# Nanobody design review: a bacterial cyclase

The target is a bacterial cyclase, or possibly one domain of it. The site combines a helical surface with neighbouring β-strands and a short stretch of loop. All structures and binding outcomes here come from computation rather than measurement.

Target sequence: MPTIFLQHRVADYESWRPAYDEDVERRSAAGLSEIGVFRKTGDENLVLLVWGAENVESFQAMLNSEDLKHKMQEAGVVSEPEIWIGEGL

Starting nanobody: QVQLVESGGGLVQAGGSLKVSCAASGRTSSISSTAWFRQAPGKEREFVSGIDSSGSTDYADSVKGRFTISRDNTKNTVSLQMDSLKPEDTAVYYCAAWVLLRLGPGFYRLKKYWGQGTQVTVSS

Modelled complex:
Amino acid sequence: MPTIFLQHRVADYESWRPAYDEDVERRSAAGLSEIGVFRKTGDENLVLLVWGAENVESFQAMLNSEDLKHKMQEAGVVSEPEIWIGEGL
Amino acid sequence: QVQLVESGGGLVQAGGSLKVSCAASGRTSSISSTAWFRQAPGKEREFVSGIDSSGSTDYADSVKGRFTISRDNTKNTVSLQMDSLKPEDTAVYYCAAWVLLRLGPGFYRLKKYWGQGTQVTVSS
């Protein structure tokens, strides 16, 4: 099962986190399960999201959603995501 | 790197048809999916249609049954056949590609690349 690592900057973590938590159904529909949410030591508004993915194609389709783009902007995401994908060995 | 160039835009009467094409160059074997977006004057860019490496396709509700996305791997081209065009389809159409860049065994960077866009104008 692929693992998704997504990093983006938020304007304020405390404002962003509830909006992230509320959007769980979109992630579930895309076959994503949360592994963790991390804040960079010394840079508390740089967030790393780690998800298990049923497949990369469903994740990519979610990333094309304009509704998701609007939700992220409303939640205070202020950078484009940087995305890495790890596959089990 | 991947570069994307759109072509085939133009002026067409309502009810007509038009085909836009997206030619990819560079490390094209690393492309995992390609999609069309469009942006009308004064509106935000919106998803139109996508096709992944397996050939699976997706369409926005507003274009289902009228638009058909297709891929020609020998020419590294993704095309959008647009039938039954309406004035509300008037927009700049952008090609975008998600690219998997291998960093090591089982580890990839996923990046999105955009083309410059091609204008489609549908007159009533």
């Amino acid at each position: 099962m692929p693992t998704i690592f997504l990093q983006h900057r938020v304007a304020d973590y405390e404002s962003w986190r509830p909006a992230y938590d509320e959007d769980v159904e979109r992630r579930s529909a895309a076959g994503l399960s949360e592994i963790g949410v991390f804040r960079k030591t010394g840079d508390e508004n740089l967030v790393l999201l780690v998800w298990g993915a049923e497949n990369v194609e469903s994740f990519q389709a979610m990333l094309n959603s304009e509704d998701l783009k609007h939700k992220m902007q409303e939640a205070g995401v202020v950078s484009e995501p940087e995305i890495w994908i790890g596959e089990g060995l | 790197q991947v570069q994307l160039v759109e072509s085939g835009g133009g002026l067409v009467q309502a009810g007509g048809s038009l085909k836009v094409s997206c030619a990819a160059s560079g490390r094209t074997s690393s492309i995992s999916s390609t999609a069309w977006f469009r942006q009308a004057p004064g509106k935000e860019r919106e998803f139109v249609s996508g096709i992944d490496s397996s050939g699976s396709t997706d369409y926005a509700d507003s274009v289902k049954g009228r638009f058909t996305i297709s891929r020609d791997n020998t020419k590294n081209t993704v095309s959008l056949q647009m039938d039954s065009l309406k004035p509300e389809d008037t927009a700049v159409y952008y090609c975008a590609a998600w690219v998997l860049l291998r960093l090591g065994p089982g580890f990839y960077r996923l990046k999105k690349y955009w083309g410059q866009g091609t204008q489609v104008t549908v007159s009533s």

Numbering is sequential along each chain, not by an antibody scheme. In the starting design, CDR3 runs alongside a target strand, with backbone hydrogen bonds to Ile83, Ile85 and Glu87. CDR1, CDR2 and the framework meet the helical surface between target Glu57 and His70. Each mutant is compared with its parent, the best design so far.

## 1. S32G and Y108W

The binder with S32G and Y108W is predicted to be far weaker than the parent. CDR1 Ser32 hydrogen-bonds to target Gln60, while CDR3 Tyr108 pairs with the Ile85 backbone and rests against Glu87. The mutant has no reliable docked position, so the lost hydroxyl and the larger ring cannot be judged separately.

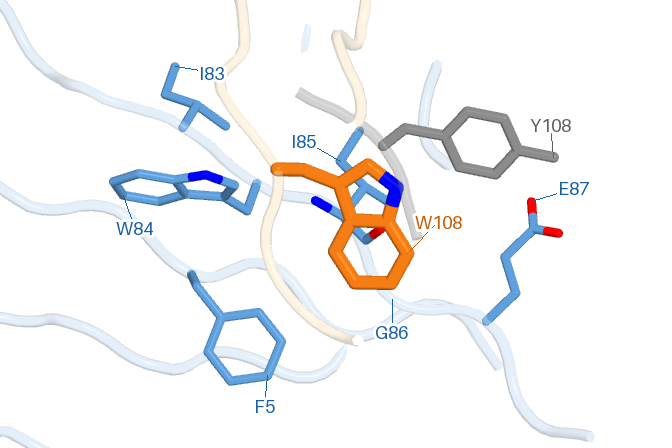
Y108W overlaid on the parent pose near target Ile85 and Glu87, with the old side chain gray, the new one orange and target residues blue. These views use one predicted model apiece and draw its polar contacts as dashes; only those that persist from model to model count as bonds in the text.

## 2. A35F and G106A

The predicted consequence of A35F and G106A is greatly weakened binding. CDR1 Ala35 grazes target Asn64, and CDR3 Gly106 makes a backbone hydrogen bond with Glu87. Both edits add bulk, which may cause crowding, but the mutant's placement is too uncertain to tell.

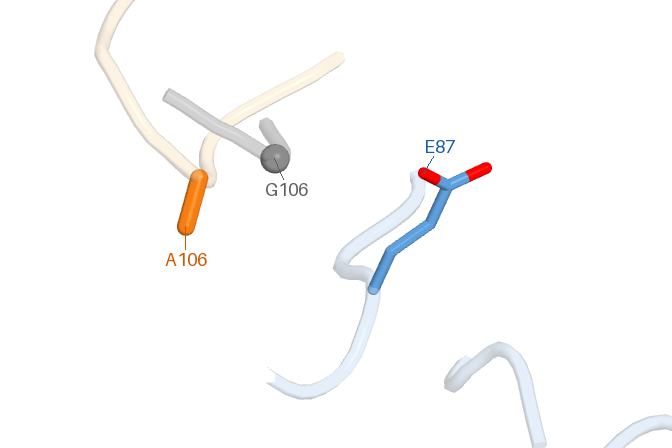
G106A overlaid on the parent pose beside target Glu87.

## 3. R109Y

After R109Y, predicted binding is reduced. CDR3 Arg109 forms a salt bridge with target Glu82 and lies against Trp84. Tyrosine instead contacts Val56, Ile85 and Glu87, hydrogen-bonding to the last. Binder Ser33 and Glu44 also lose their hydrogen bonds to target Gln60 and His70, so the disturbance appears to spread beyond CDR3.

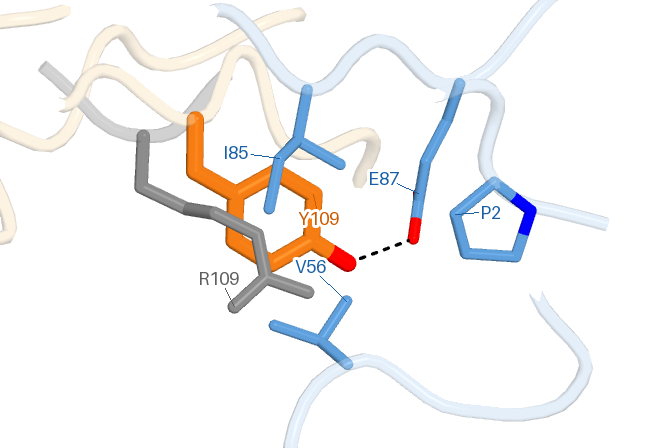
R109Y near target Val56, Ile85 and Glu87, with the parent overlaid on the new pose.

## 4. P105V and R109W

When P105V and R109W are modeled in CDR3, the complex is destabilized. Val105 rests against target Leu89, which proline only brushes. Trp109 keeps contact with Trp84 but replaces the Glu82 salt bridge with a neutral hydrogen bond. Losing the charge is a plausible cost, as is losing proline's rigidity.

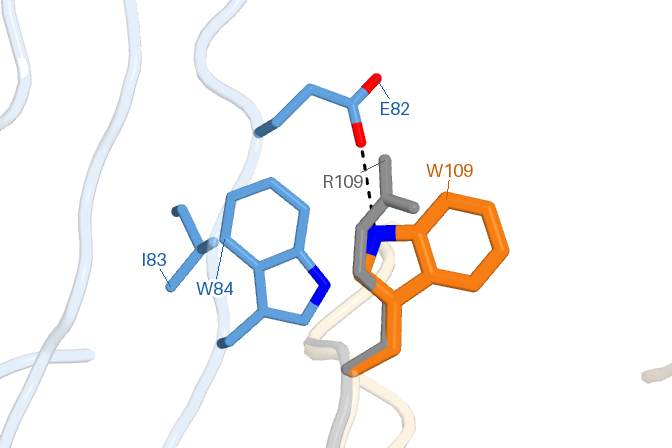
R109W beside target Glu82, Ile83 and Trp84.

## 5. D52F

D52F is predicted to enhance binding, and this mutant becomes the parent. CDR2 Asp52 sits against target Glu57, placing like charges together. Phenylalanine keeps that contact without the charge and extends to Ala61, while binder Ser54 gains hydrogen bonds to Glu57. Reduced repulsion and better helix coverage probably explain the gain, which comes despite losing the salt bridge from binder Arg109.

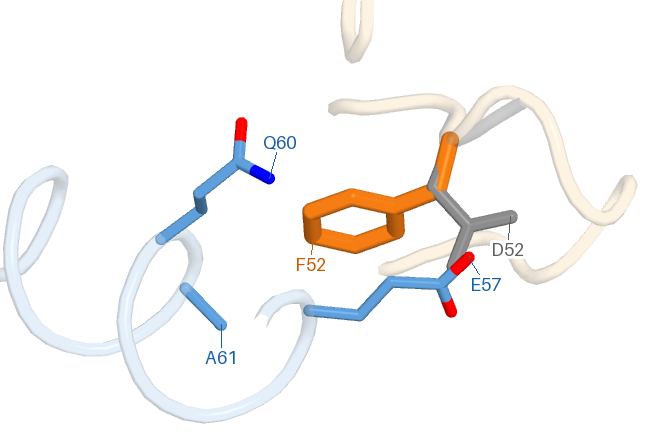
D52F beside target Glu57, Gln60 and Ala61.

## 6. A35P and S54R

With A35P and S54R, the binder is expected to be much weaker than the parent. Position 35 loses its faint contact with target Asn64, and CDR2 position 54 its hydrogen bonds to Glu57. The binder shifts, breaking its Glu44 bond to target His70. Proline may distort the strand at the base of CDR1, though this pair does not isolate it.

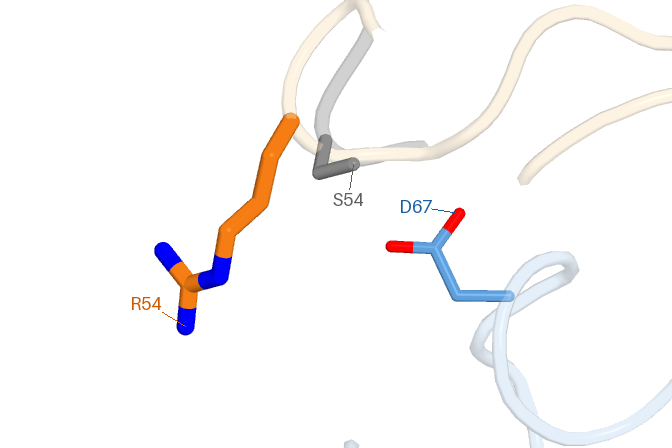
S54R near target Asp67, with the parent overlaid on the new pose.

## 7. W98V and K112S

The computed consequence of W98V and K112S, both in CDR3, is roughly preserved binding, and the parent stays. Trp98 touches target Leu63 and Ile83 and hydrogen-bonds to Asn64, whereas valine only skims Gln60. Ser112 gives up lysine's marginal contact with Asn64. Other contacts loosen, but binder Arg109 regains its salt bridge, perhaps compensating. Tryptophan is apparently dispensable here.

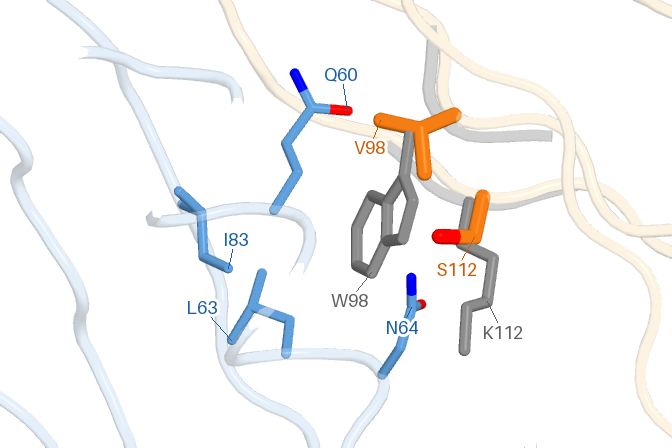
W98V and K112S near target Gln60, Leu63, Asn64 and Ile83.

## 8. L110T

Predicted binding falls sharply after L110T, and no dependable pose emerges. CDR3 Leu110 nestles among target Phe59, Ile83 and Ile85 while pairing with the Ile83 backbone. Threonine is shorter and polar, so it probably fills this hydrophobic patch between helix and strand poorly.

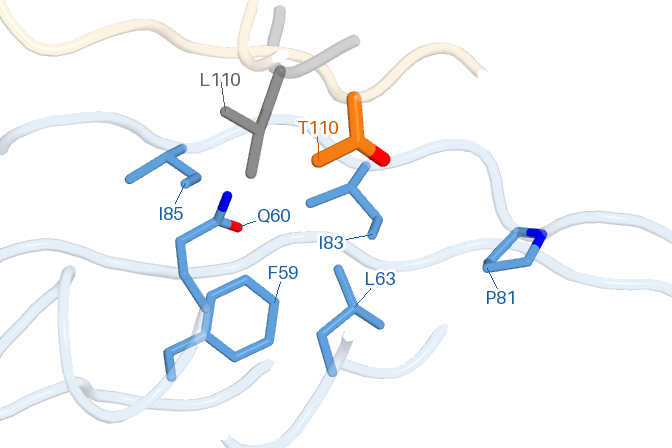
L110T among target Phe59, Leu63, Ile83 and Ile85.

## 9. F52Y and W98Y

When F52Y and W98Y are modeled, the complex is stabilized, and both edits carry forward into the new parent. Tyr52 adds target Gln60 to its contacts with Glu57 and Ala61. Tyr98 lies against Gln60 and Leu63, giving up tryptophan's contacts with Ile83 and Asn64. Binder Ser56 gains a hydrogen bond to Glu57, and the Arg109 salt bridge returns. Tyrosine's polar-tipped ring may suit this partly polar helix, but neither edit can be credited alone.

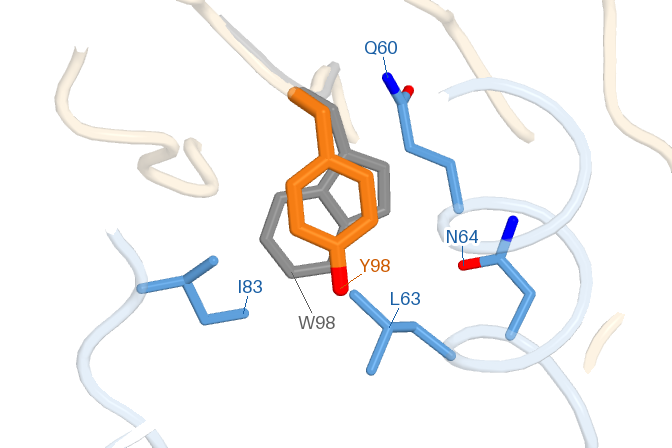
W98Y beside target Gln60, Leu63, Asn64 and Ile83.

## 10. L100M

L100M is predicted to do little to binding, and the parent is kept. In CDR3, methionine settles against target Ile85, which leucine hardly reaches. The added contact may be too peripheral to matter.

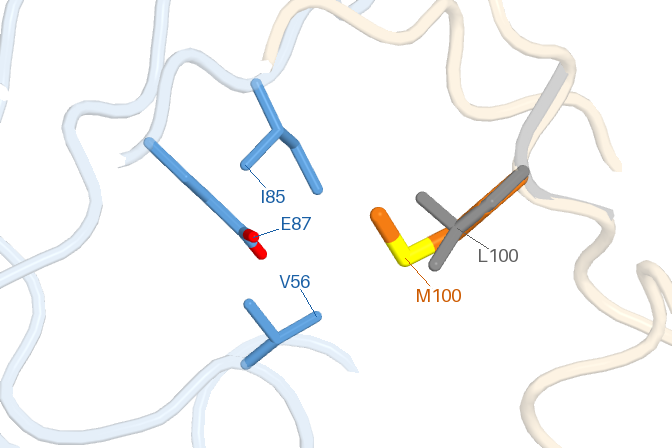
L100M near target Val56, Ile85 and Glu87.

## 11. D58M and F107S

The binder with D58M and F107S is computed to be far weaker than the parent. CDR2 Met58 makes fuller contact with target Ala61 than aspartate does, though binder Ser56 loses its bond to Glu57. CDR3 Phe107 covers target Phe5, Trp84 and Ile85, while serine retains only a trace of the Ile85 contact. Uncovering this hydrophobic surface is the likelier cause.

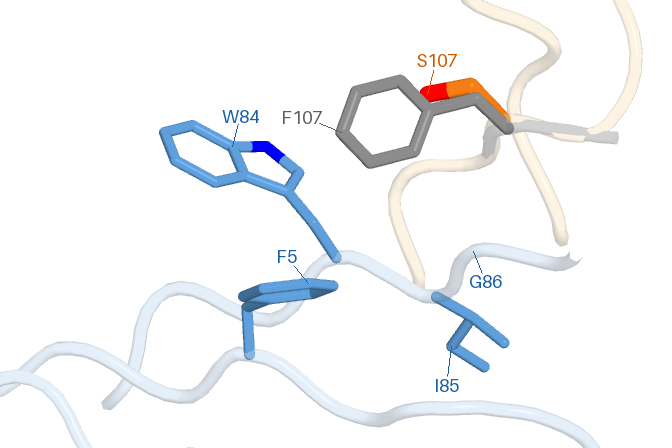
F107S beside target Phe5, Trp84, Ile85 and Gly86.

## 12. L103V

The expected consequence of L103V is essentially preserved binding, so the parent stands. Shortening this CDR3 side chain removes a glancing contact with target Trp84, while binder Phe107 picks up Gly86. Leu103 seems to contribute little directly.

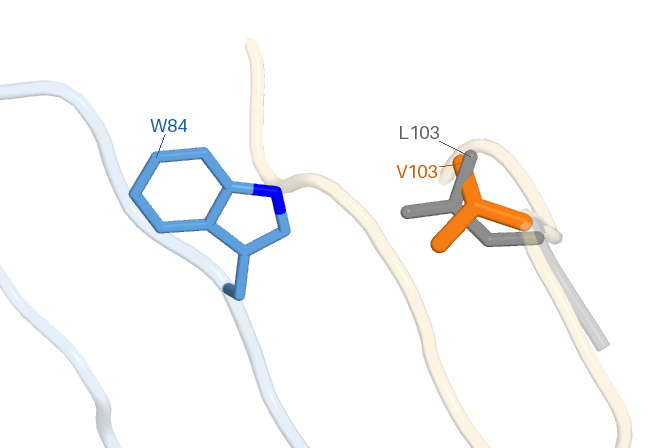
L103V near target Trp84.

## 13. S54R

After S54R alone, predicted binding is about unchanged, and the edit is not retained. Arginine rests against target Glu57 without a salt bridge, replacing serine's hydrogen bonds, and binder Tyr52 gains a hydrogen bond to Asn64. This tolerance points toward A35P as the problem in mutant 6, although the parents differ.

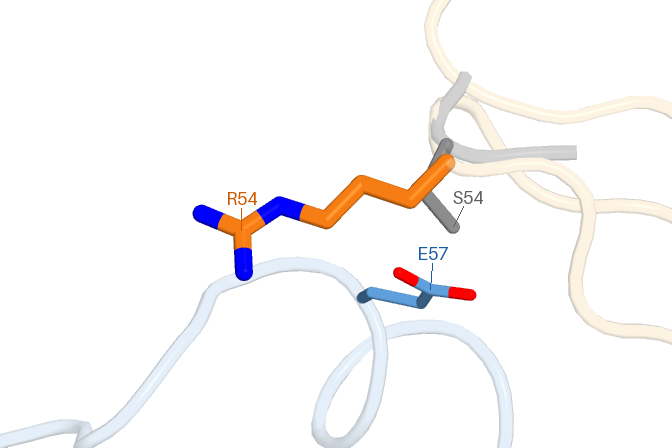
S54R beside target Glu57.

## 14. F107V and R109N

Modeling F107V and R109N strongly destabilizes the complex, leaving no trustworthy pose. Valine removes the ring that covers target Phe5, Trp84 and Ile85, and asparagine cannot form arginine's salt bridge with Glu82. Either CDR3 change could be responsible.

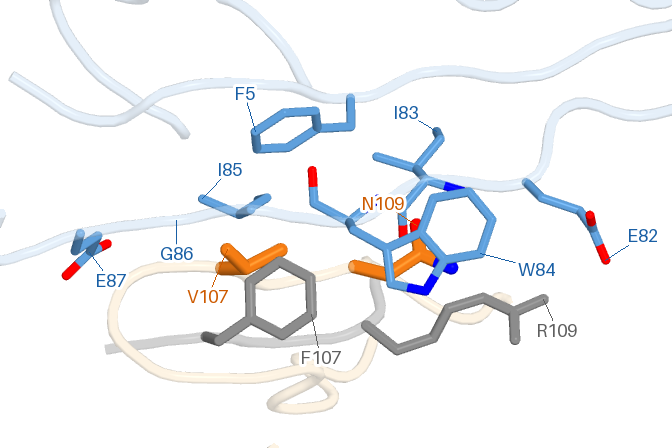
F107V and R109N overlaid on the parent pose near target Phe5, Glu82, Trp84 and Ile85.

## 15. F107H

F107H is predicted to reduce binding severely, and the mutant finds no convincing position on the target. Histidine keeps an aromatic ring but is smaller and more polar. Together with the serine and valine mutants, this single edit suggests that target Phe5, Trp84 and Ile85 need a partner both large and hydrophobic.

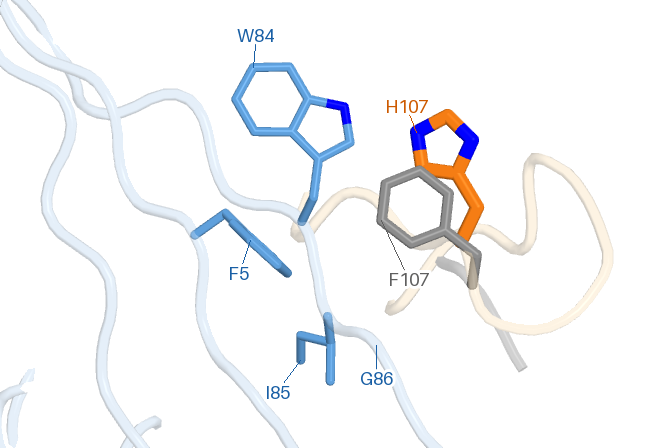
F107H overlaid on the parent pose beside target Phe5, Trp84 and Ile85.

## 16. S33G and G106T

With S33G and G106T, the binder is predicted to be weaker than the parent. CDR1 Gly33 loses serine's hydrogen bond to target Gln60. Thr106 keeps the backbone bond with Glu87 and adds packing there, so this position can hold a side chain. Binder Tyr52 and Tyr98 gain hydrogen bonds to Asn64, while Ser56 loses its bond to Glu57. These mixed changes do not identify the costly edit.

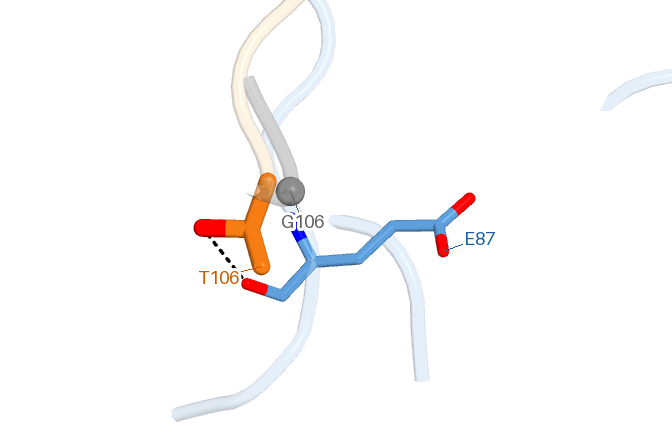
G106T beside target Glu87.

## What the target wants

The best design is mutant 9, which differs from the start by D52Y and W98Y. Its predicted binding is far better than the starting design's, and its interface is modeled with confidence.

Final nanobody: QVQLVESGGGLVQAGGSLKVSCAASGRTSSISSTAWFRQAPGKEREFVSGIYSSGSTDYADSVKGRFTISRDNTKNTVSLQMDSLKPEDTAVYYCAAYVLLRLGPGFYRLKKYWGQGTQVTVSS

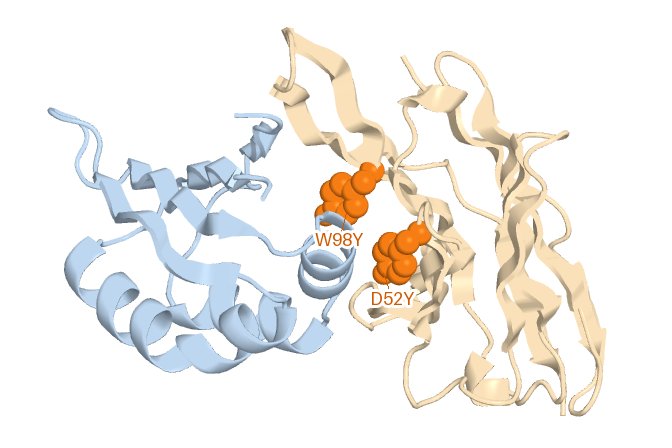
The final complex, with the target pale blue, the binder pale orange and the changed side chains as orange spheres.

Along the strand, the predictions favor keeping the backbone pairing of binder Gly106, Tyr108 and Leu110 with target Glu87, Ile85 and Ile83. Binder Phe107 supplies a large nonpolar ring for target Phe5 and Trp84, and Leu110 fills the hydrophobic patch by Phe59. Smaller, more polar replacements fare very badly at both positions. Arginine is preferred at binder position 109, facing target Glu82, although its salt bridge comes and goes.

On the helix, the predictions favor an uncharged aromatic at binder position 52 over an acid beside target Glu57, with tyrosines at 52 and 98 the best pairing tried. Binder positions 54, 100 and 103 tolerate the substitutions tested. Removing the serines at 32 or 33, which bond to target Gln60, or replacing Ala35 or Gly106 is best avoided, though that evidence comes only from paired edits.